A minibinder against a histidine kinase domain, swap by swap

A phenylalanine on one of the target's helices was the landmark of this site, ringed by aromatic, aliphatic and polar side chains of the binder. The target was a signal transduction histidine kinase dimerisation/phosphoacceptor domain-containing protein from the unclassified candidate division KSB1, and the binder was a helical minibinder of 93 residues. All structures and binding outcomes described here were computed, and none was measured.

Target sequence: MKNGWDKPMNEKELKNSIEIFAHKIKNPVHSAIINLDVLKMKLQKQKVDQKMLKHVEIAVAEVERINRIVQSYFDYLNLTDKERSKKKLDKLLS

Starting binder sequence: MSEKNLRVLQKLFKLLQEIYDAKEDEIEDIKNKVREVVEKNIDDKEIKELLEKAEKRIDEIYKNVEDEPIKAFLVQVILFNALLDIMFELMMQ

Backbone model:
């Protein structure tokens, strides 16, 4: 039995752990998008219940959102400290 | 990041990993834990609104989706996205 929240992590450790997790799920998320798109196309061709097609469309949209949020997170994490500070300074002076 | 926000972020990250690996019968419990963590620890109105929006969408899935595996999957993904949104907002503070 696993207990994964027993000890506090510092900010660096937590951000690193989140980054590792996001990298781990990247390919499964991409694969899910591809397979859901194939399923959607098959359901459209088979003239199946519109309710089922709508559920698949919702799933595609939500899994695609995972990809966008994760990418936005990686983009933020890859900014150097200088780039983050410049963005904050630019905001302050505007 | 504040120490308070760091501890909250760590709790939310654990729940994110739990919902990612969740079995069908674990999803409701994880959803309740997410609500508890947010309500007890976050005073930010916009973060609370992100959770409320996700919960409204989940309620719509419960009402409108009949197939249990499809229902569970849709709730799982919506909750996963809500956690990502909330975690990202928290990290930007």
């Amino acid at each position: 039995m696993k207990n994964g929240w027993d000890k506090p992590m510092n900010e660096k450790e937590l951000k690193n752990s989140i980054e590792i997790f996001a990298h781990k799920i990247k390919n499964p998320v991409h694969s899910a998008i591809i397979n859901l798109d194939v399923l959607k196309m098959k359901l459209q061709k088979q003239k199946v219940d519109q309710k089922m097609l709508k559920h698949v469309e919702i799933a595609v949209a939500e899994v695609e959102r995972i990809n966008r949020i994760v990418q936005s997170y990686f983009d933020y994490l890859n900014l150097t400290d200088k780039e983050r500070s410049k963005k904050k300074l630019d905001k302050l002076l505007s | 990041m504040s120490e308070k926000n760091l501890r909250v972020l760590q709790k939310l990250f654990k729940l994110l990993q739990e919902i990612y690996d969740a079995k069908e019968d674990e999803i409701e419990d994880i959803k309740n834990k997410v609500r508890e963590v947010v309500e007890k620890n976050i005073d930010d109105k916009e973060i609370k609104e992100l959770l409320e929006k996700a919960e409204k969408r989940i309620d719509e899935i419960y009402k409108n989706v009949e197939d249990e595996p499809i229902k569970a999957f849709l709730v799982q993904v919506i909750l996963f996205n809500a956690l990502l949104d909330i975690m990202f907002e928290l990290m930007m503070q």

That phenylalanine was the target's Phe21. The binder's first helix lay along the target from around Pro8 to Ile25, while its fourth helix followed the stretch from His55 to Tyr76 and also reached Phe21. Each design made one swap in the binder and was compared with the working design, the best so far, which at first was the starting sequence.

With Leu6Tyr, in the first helix, computed binding went down sharply. The leucine had rested against the target's Asn10, Glu11 and Leu14. Tyrosine kept these neighbours and hydrogen bonded to the backbone of Met9 and Asn10, but the binder's Met1 and Gln10 lost their bonds to Glu11 and Met9. The larger ring may have gained its contacts by disturbing those around it.

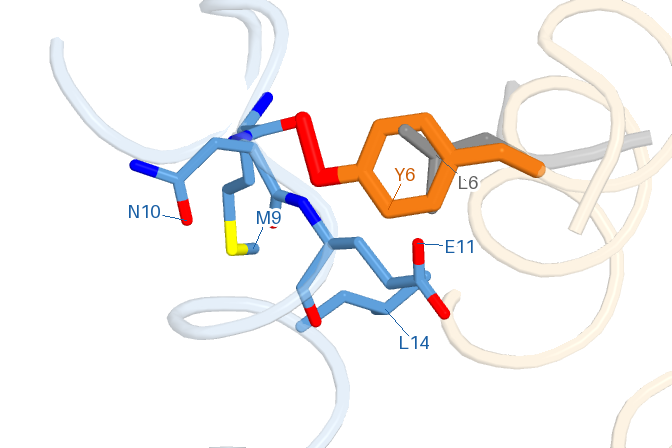
Leu6Tyr beside the target's Met9, Asn10, Glu11 and Leu14, with the old side chain gray, the new one orange and target residues blue. In every panel, a dashed line is a polar contact in that particular model; the text goes by what most predictions agree on, which may be fewer bonds.

Phe80Pro, in the fourth helix, sent computed binding far down. The phenylalanine had bridged the two stretches of the site, touching the target's Phe21, Ile25 and Ile66. With proline, the binder could not be placed reliably. Proline both removes the ring and lacks the backbone NH that a helix needs, so lost packing and a distorted helix were both plausible causes.

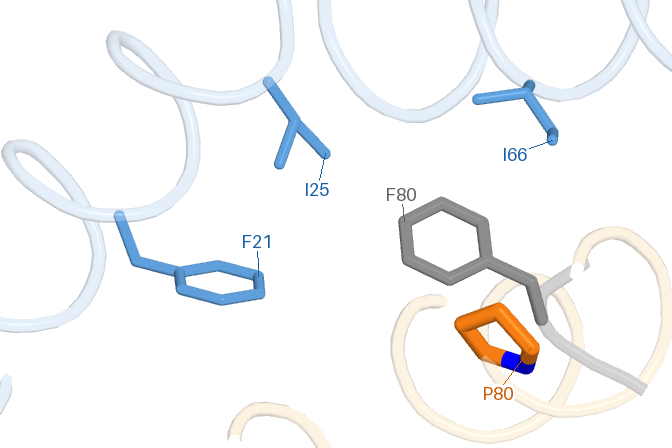
Phe80Pro with the target's Phe21, Ile25 and Ile66.

Computed binding also went down steeply with Leu84Val, one turn along. Both side chains touched the target's Ile69, but elsewhere the binder's Leu9 left Ile18 and its Ile70 left His55. Valine is shorter and branches next to the backbone, which suits a helix less well, so it may have seated the binder less snugly.

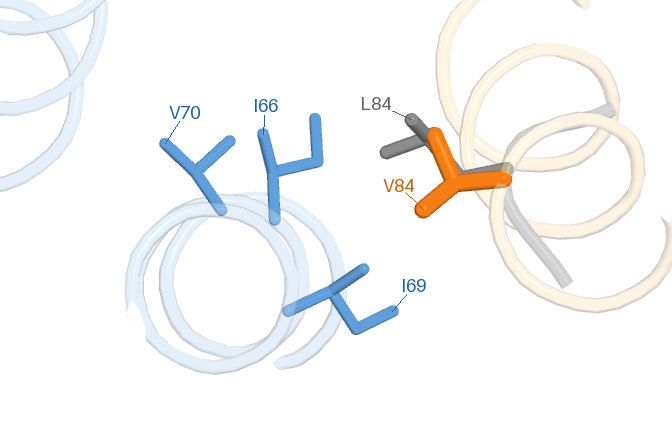
Leu84Val near the target's Ile66, Ile69 and Val70.

The design with Arg57Trp, in the third helix, showed a large drop in computed binding. Arginine had formed a salt bridge with the target's Glu62, despite lying near the like charge of Arg65. Tryptophan merely leaned on Glu62, and the binder's Ile78 lost touch with that residue. The salt bridge was apparently worth more than relief from the repulsion, though the ring's bulk may also have hurt.

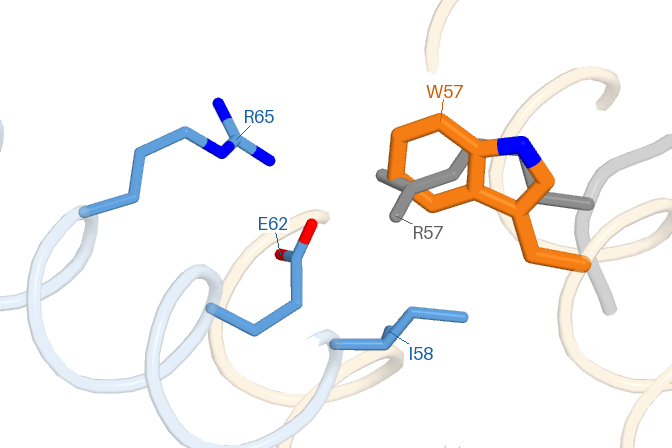
Arg57Trp among the target's Ile58, Glu62 and Arg65.

For Met1Glu, at the binder's amino terminus, computed binding went down. Methionine had made a backbone hydrogen bond to the target's Glu11, whereas glutamate found no lasting partner. Repulsion between the two acidic side chains could have pushed the terminus away.

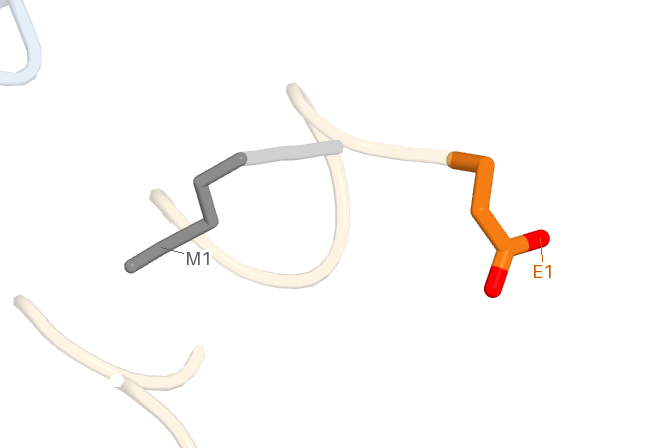
Met1Glu, with the old binder laid onto the new pose and no target residue near enough to draw.

Asn81Phe, in the middle of the fourth helix, brought computed binding down a long way. Asparagine had hydrogen bonded to both the side chain and the backbone of the target's Glu62. Phenylalanine can make neither bond with its ring and needs much more room, and no trustworthy pose emerged.

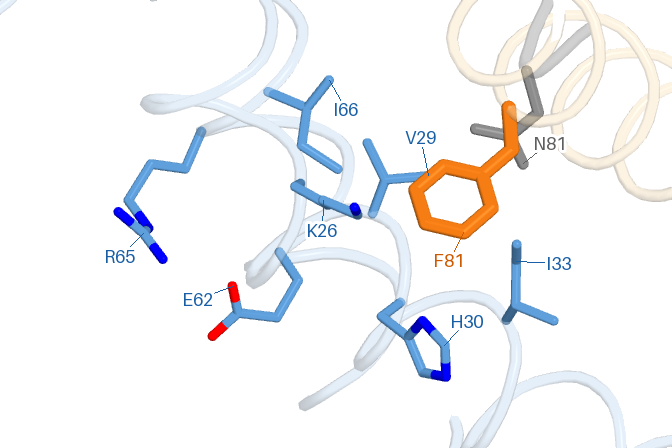
Asn81Phe with target residues including Val29, Ile33, Glu62, Arg65 and Ile66.

When the same position was changed by Asn81Leu, computed binding again went down heavily. Leucine traded the bonds to Glu62 for packing against the target's Arg65, Ile66 and Ile69, while the binder's Ile70 came away from His55. Either the missing bonds or the added bulk could have been responsible, and this design could not separate them.

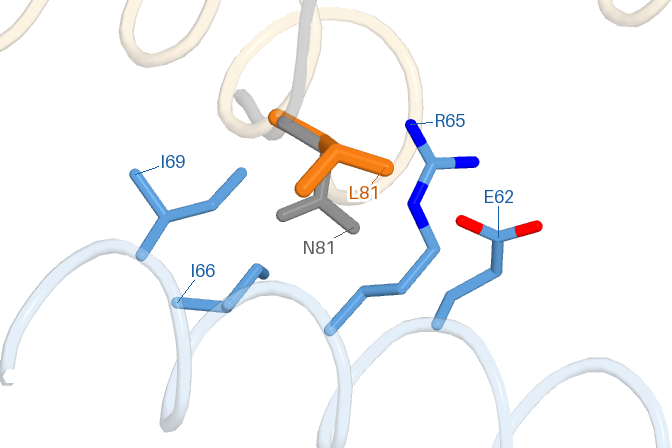
Asn81Leu beside the target's Glu62, Arg65, Ile66 and Ile69.

Computed binding went down with Phe88Lys, late in the fourth helix. The phenylalanine had lain against the target's Tyr73. Lysine still touched Tyr73 and added hydrogen bonds to it and to Ser72, but the binder's Met92 lost Tyr76. A charged side chain seemed a poor substitute for a nonpolar one beside these rings, even with new bonds.

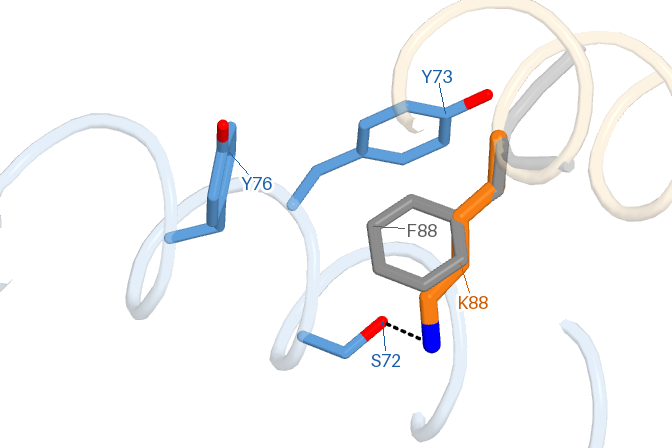
Phe88Lys next to the target's Ser72, Tyr73 and Tyr76.

Met1Tyr took computed binding down markedly. Tyrosine preserved the backbone bond to the target's Glu11 and also packed against that residue, yet the binder's Leu9 and Ile70 lost Ile18 and His55. The local contacts did not explain the loss, although together with Met1Glu it showed that the terminus was not freely changeable.

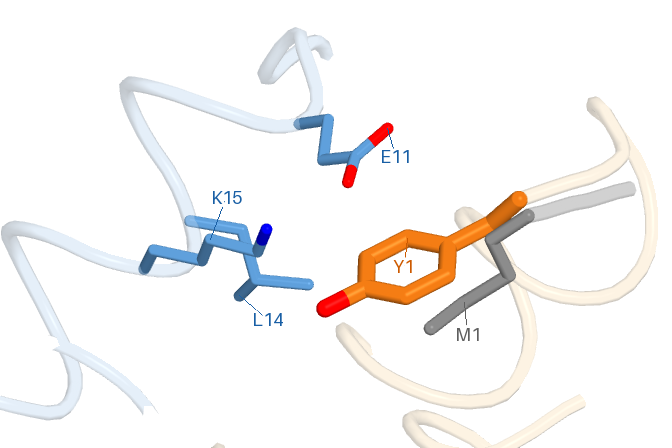
Met1Tyr near the target's Glu11, Leu14 and Lys15.

After Leu74Ser, early in the fourth helix, computed binding went down substantially. Leucine had covered the target's Ile58 and Ala59. Serine held no consistent contact, and the binder's Ile70 slipped off His55. A small polar side chain probably left this hydrophobic patch uncovered.

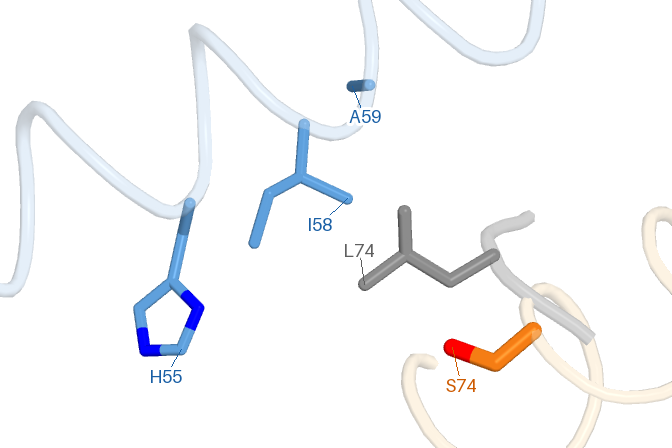
Leu74Ser opposite the target's His55, Ile58 and Ala59.

Asn81Ala left computed binding about level, and the swap was not kept. Alanine gave up the bonds to the target's Glu62 and touched Ile66 instead. Elsewhere, the binder's Glu46 gained a salt bridge to the target's Lys91, and its Leu84 lost Ile69. The asparagine's bonds thus looked dispensable, which pointed to bulk as the likelier trouble with phenylalanine and leucine.

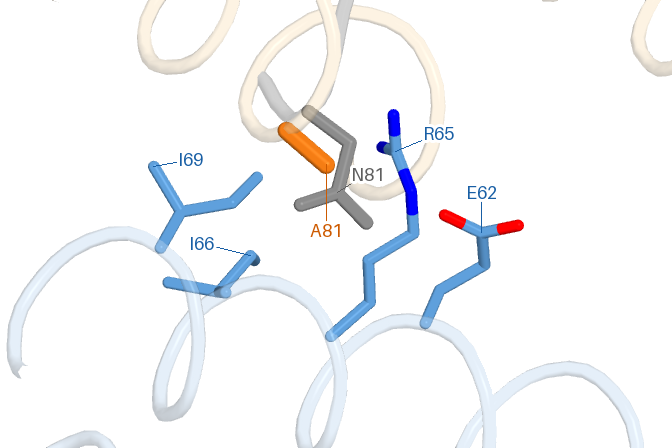
Asn81Ala with the target's Glu62, Arg65, Ile66 and Ile69.

In the design carrying Leu9Tyr, computed binding went far down. This first-helix leucine had nestled against the target's Leu14 and Ile18, and with tyrosine the modelled placement became uncertain. A broad ring tipped with a hydroxyl may not have fitted against these aliphatic side chains.

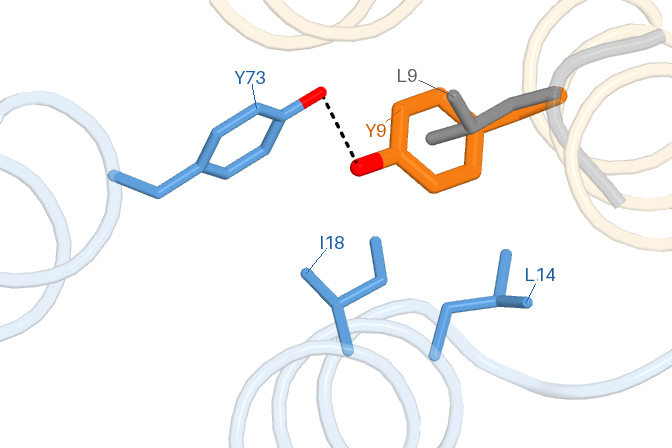
Leu9Tyr near the target's Leu14, Ile18 and Tyr73.

Asn81Lys drove computed binding down sharply. Rather than pairing with the target's Glu62, as asparagine had, lysine lay against Arg65 and Ile66. The binder's Ile70, Leu74 and Ile78 lost His55, Ile58 and Glu62, respectively. Charge repulsion from Arg65 may have contributed, but crowding fitted all the variants here, since only the one smaller than asparagine was tolerated.

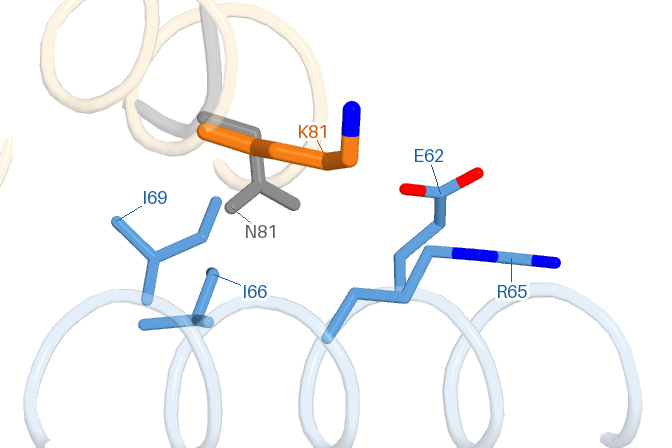
Asn81Lys among the target's Glu62, Arg65, Ile66 and Ile69.

With Leu84Met, computed binding went up, and this became the working design. Leucine had touched only the target's Ile69, whereas methionine also reached Val70 and Tyr73. Binder positions 84 and 88 both gained backbone hydrogen bonds to Tyr73, but those had appeared in losing designs too. Reach was the likelier explanation, since shorter valine had failed where long, flexible methionine helped.

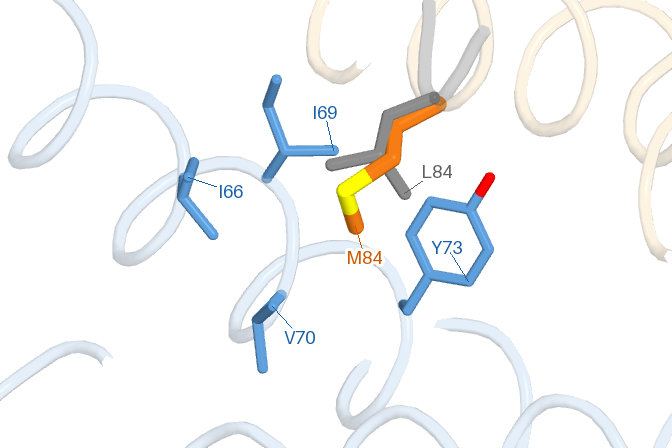
Leu84Met with the target's Ile66, Ile69, Val70 and Tyr73.

Computed binding held roughly steady with Phe88Leu, which was not carried forward. In the working design, now containing Met84, the phenylalanine touched the target's Ser72, Tyr73 and Tyr76 and made a backbone bond to Tyr73. Leucine kept only the packing on the tyrosines. Set beside the earlier lysine result, this suggested that being nonpolar mattered more here than being aromatic.

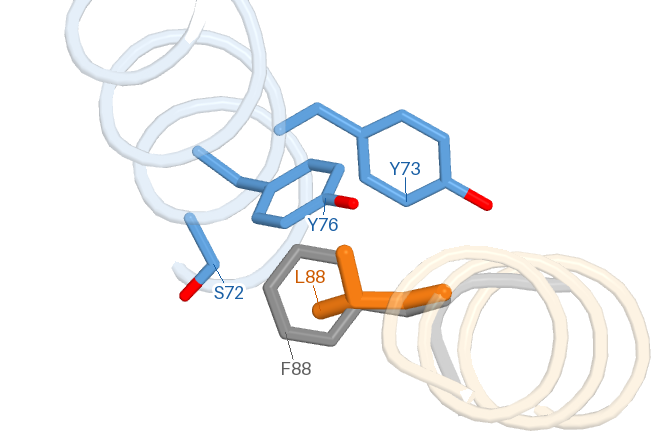
Phe88Leu beside the target's Ser72, Tyr73 and Tyr76.

The swap Glu89Gly, in the fourth helix, made computed binding go down. Glutamate had formed a salt bridge with the target's Lys91 in the working design, and glycine offered no stable contact. The binder's Ile70 and Met91 also lost His55 and Lys15. Because glycine tends to loosen helices, the cost may have come from flexibility as well as the lost charge.

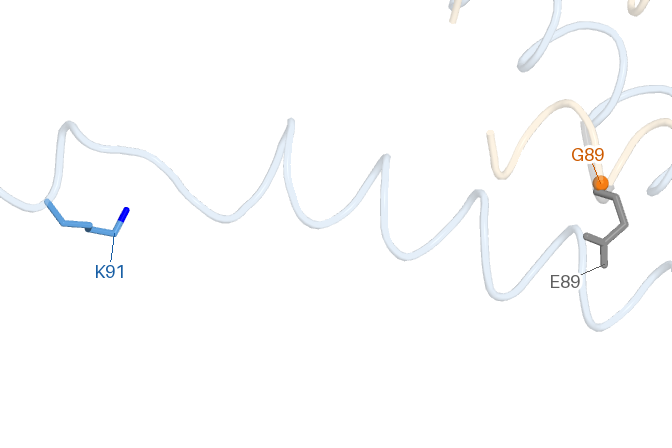
Glu89Gly with the target's Lys91.

Val77Leu, also in the fourth helix, sent computed binding up and joined Met84 in the working design. Valine had touched only the target's Glu62, while leucine extended to Ala59 and Val63 as well. The binder's Asn81 shifted from Ile69 to Ile66, gaining a hydrogen bond to its backbone, and Phe88 picked up Ile69. The extra carbon probably filled spare nonpolar space, and leucine also suits a helix better than valine.

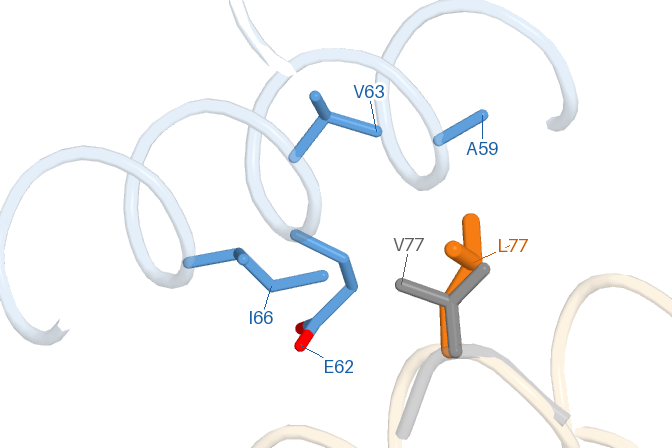
Val77Leu against the target's Ala59, Glu62, Val63 and Ile66.

Computed binding went down steeply with Phe13Val, in the first helix. The ring had spread over the target's Ser17, Ile18 and Phe21, and without it no dependable pose was found. Valine was probably too small to span that surface, so the working design kept its phenylalanine.

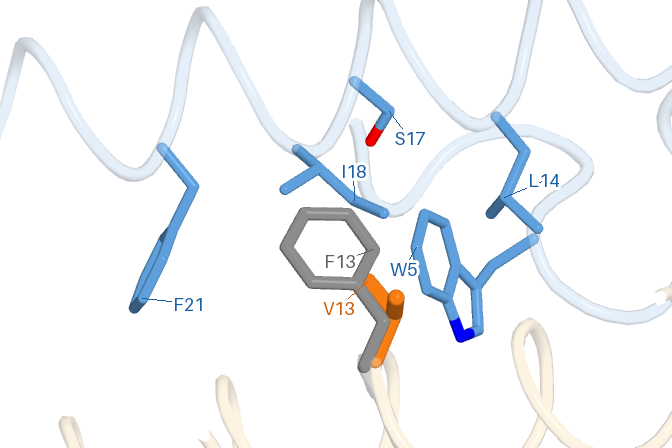
Phe13Val with the target's Trp5, Leu14, Ser17, Ile18 and Phe21.

The best design overall therefore carried Leu84Met and Val77Leu. Its computed binding was far above that of the start, and its interface was predicted with confidence.

Final binder sequence: MSEKNLRVLQKLFKLLQEIYDAKEDEIEDIKNKVREVVEKNIDDKEIKELLEKAEKRIDEIYKNVEDEPIKAFLVQLILFNALMDIMFELMMQ

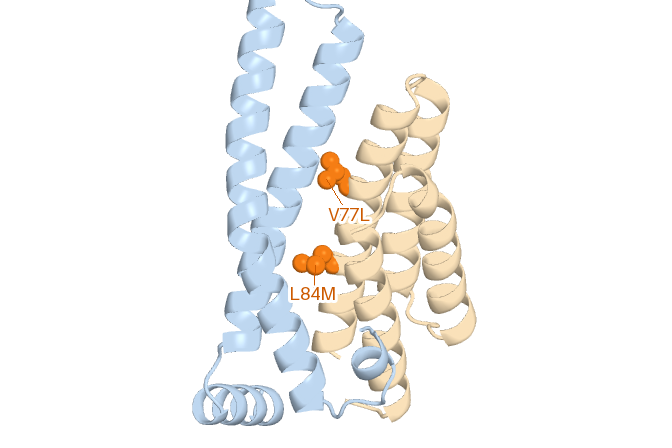
The whole final complex, with the target pale blue, the binder pale orange and the side chains that differ from the start as orange spheres.

For this target, the predictions favored a hydrophobic face built from side chains of the right length. The binder's Phe13 and Phe80 covered the region around the target's Phe21, with Leu6 and Leu9 against Leu14 and its neighbours. Along the fourth helix, they favored leucine at 74 over the target's Ile58 and Ala59, leucine at 77 reaching Val63, methionine at 84 reaching Val70 and Tyr73, and phenylalanine or leucine at 88 against the tyrosines. Position 81 was best kept small, as asparagine or alanine. Arg57 facing the target's Glu62 was worth keeping, as were Met1 and Glu89, though for less certain reasons.

The predictions disfavored tyrosine at binder positions 1, 6 and 9, glutamate at 1, bulk at 81, lysine at 88, shorter side chains at 13, 74 and 84, and proline or glycine where tried in the fourth helix. New hydrogen bonds alone were a poor guide. Both gains in computed binding came from modestly lengthening a nonpolar side chain that already touched the target.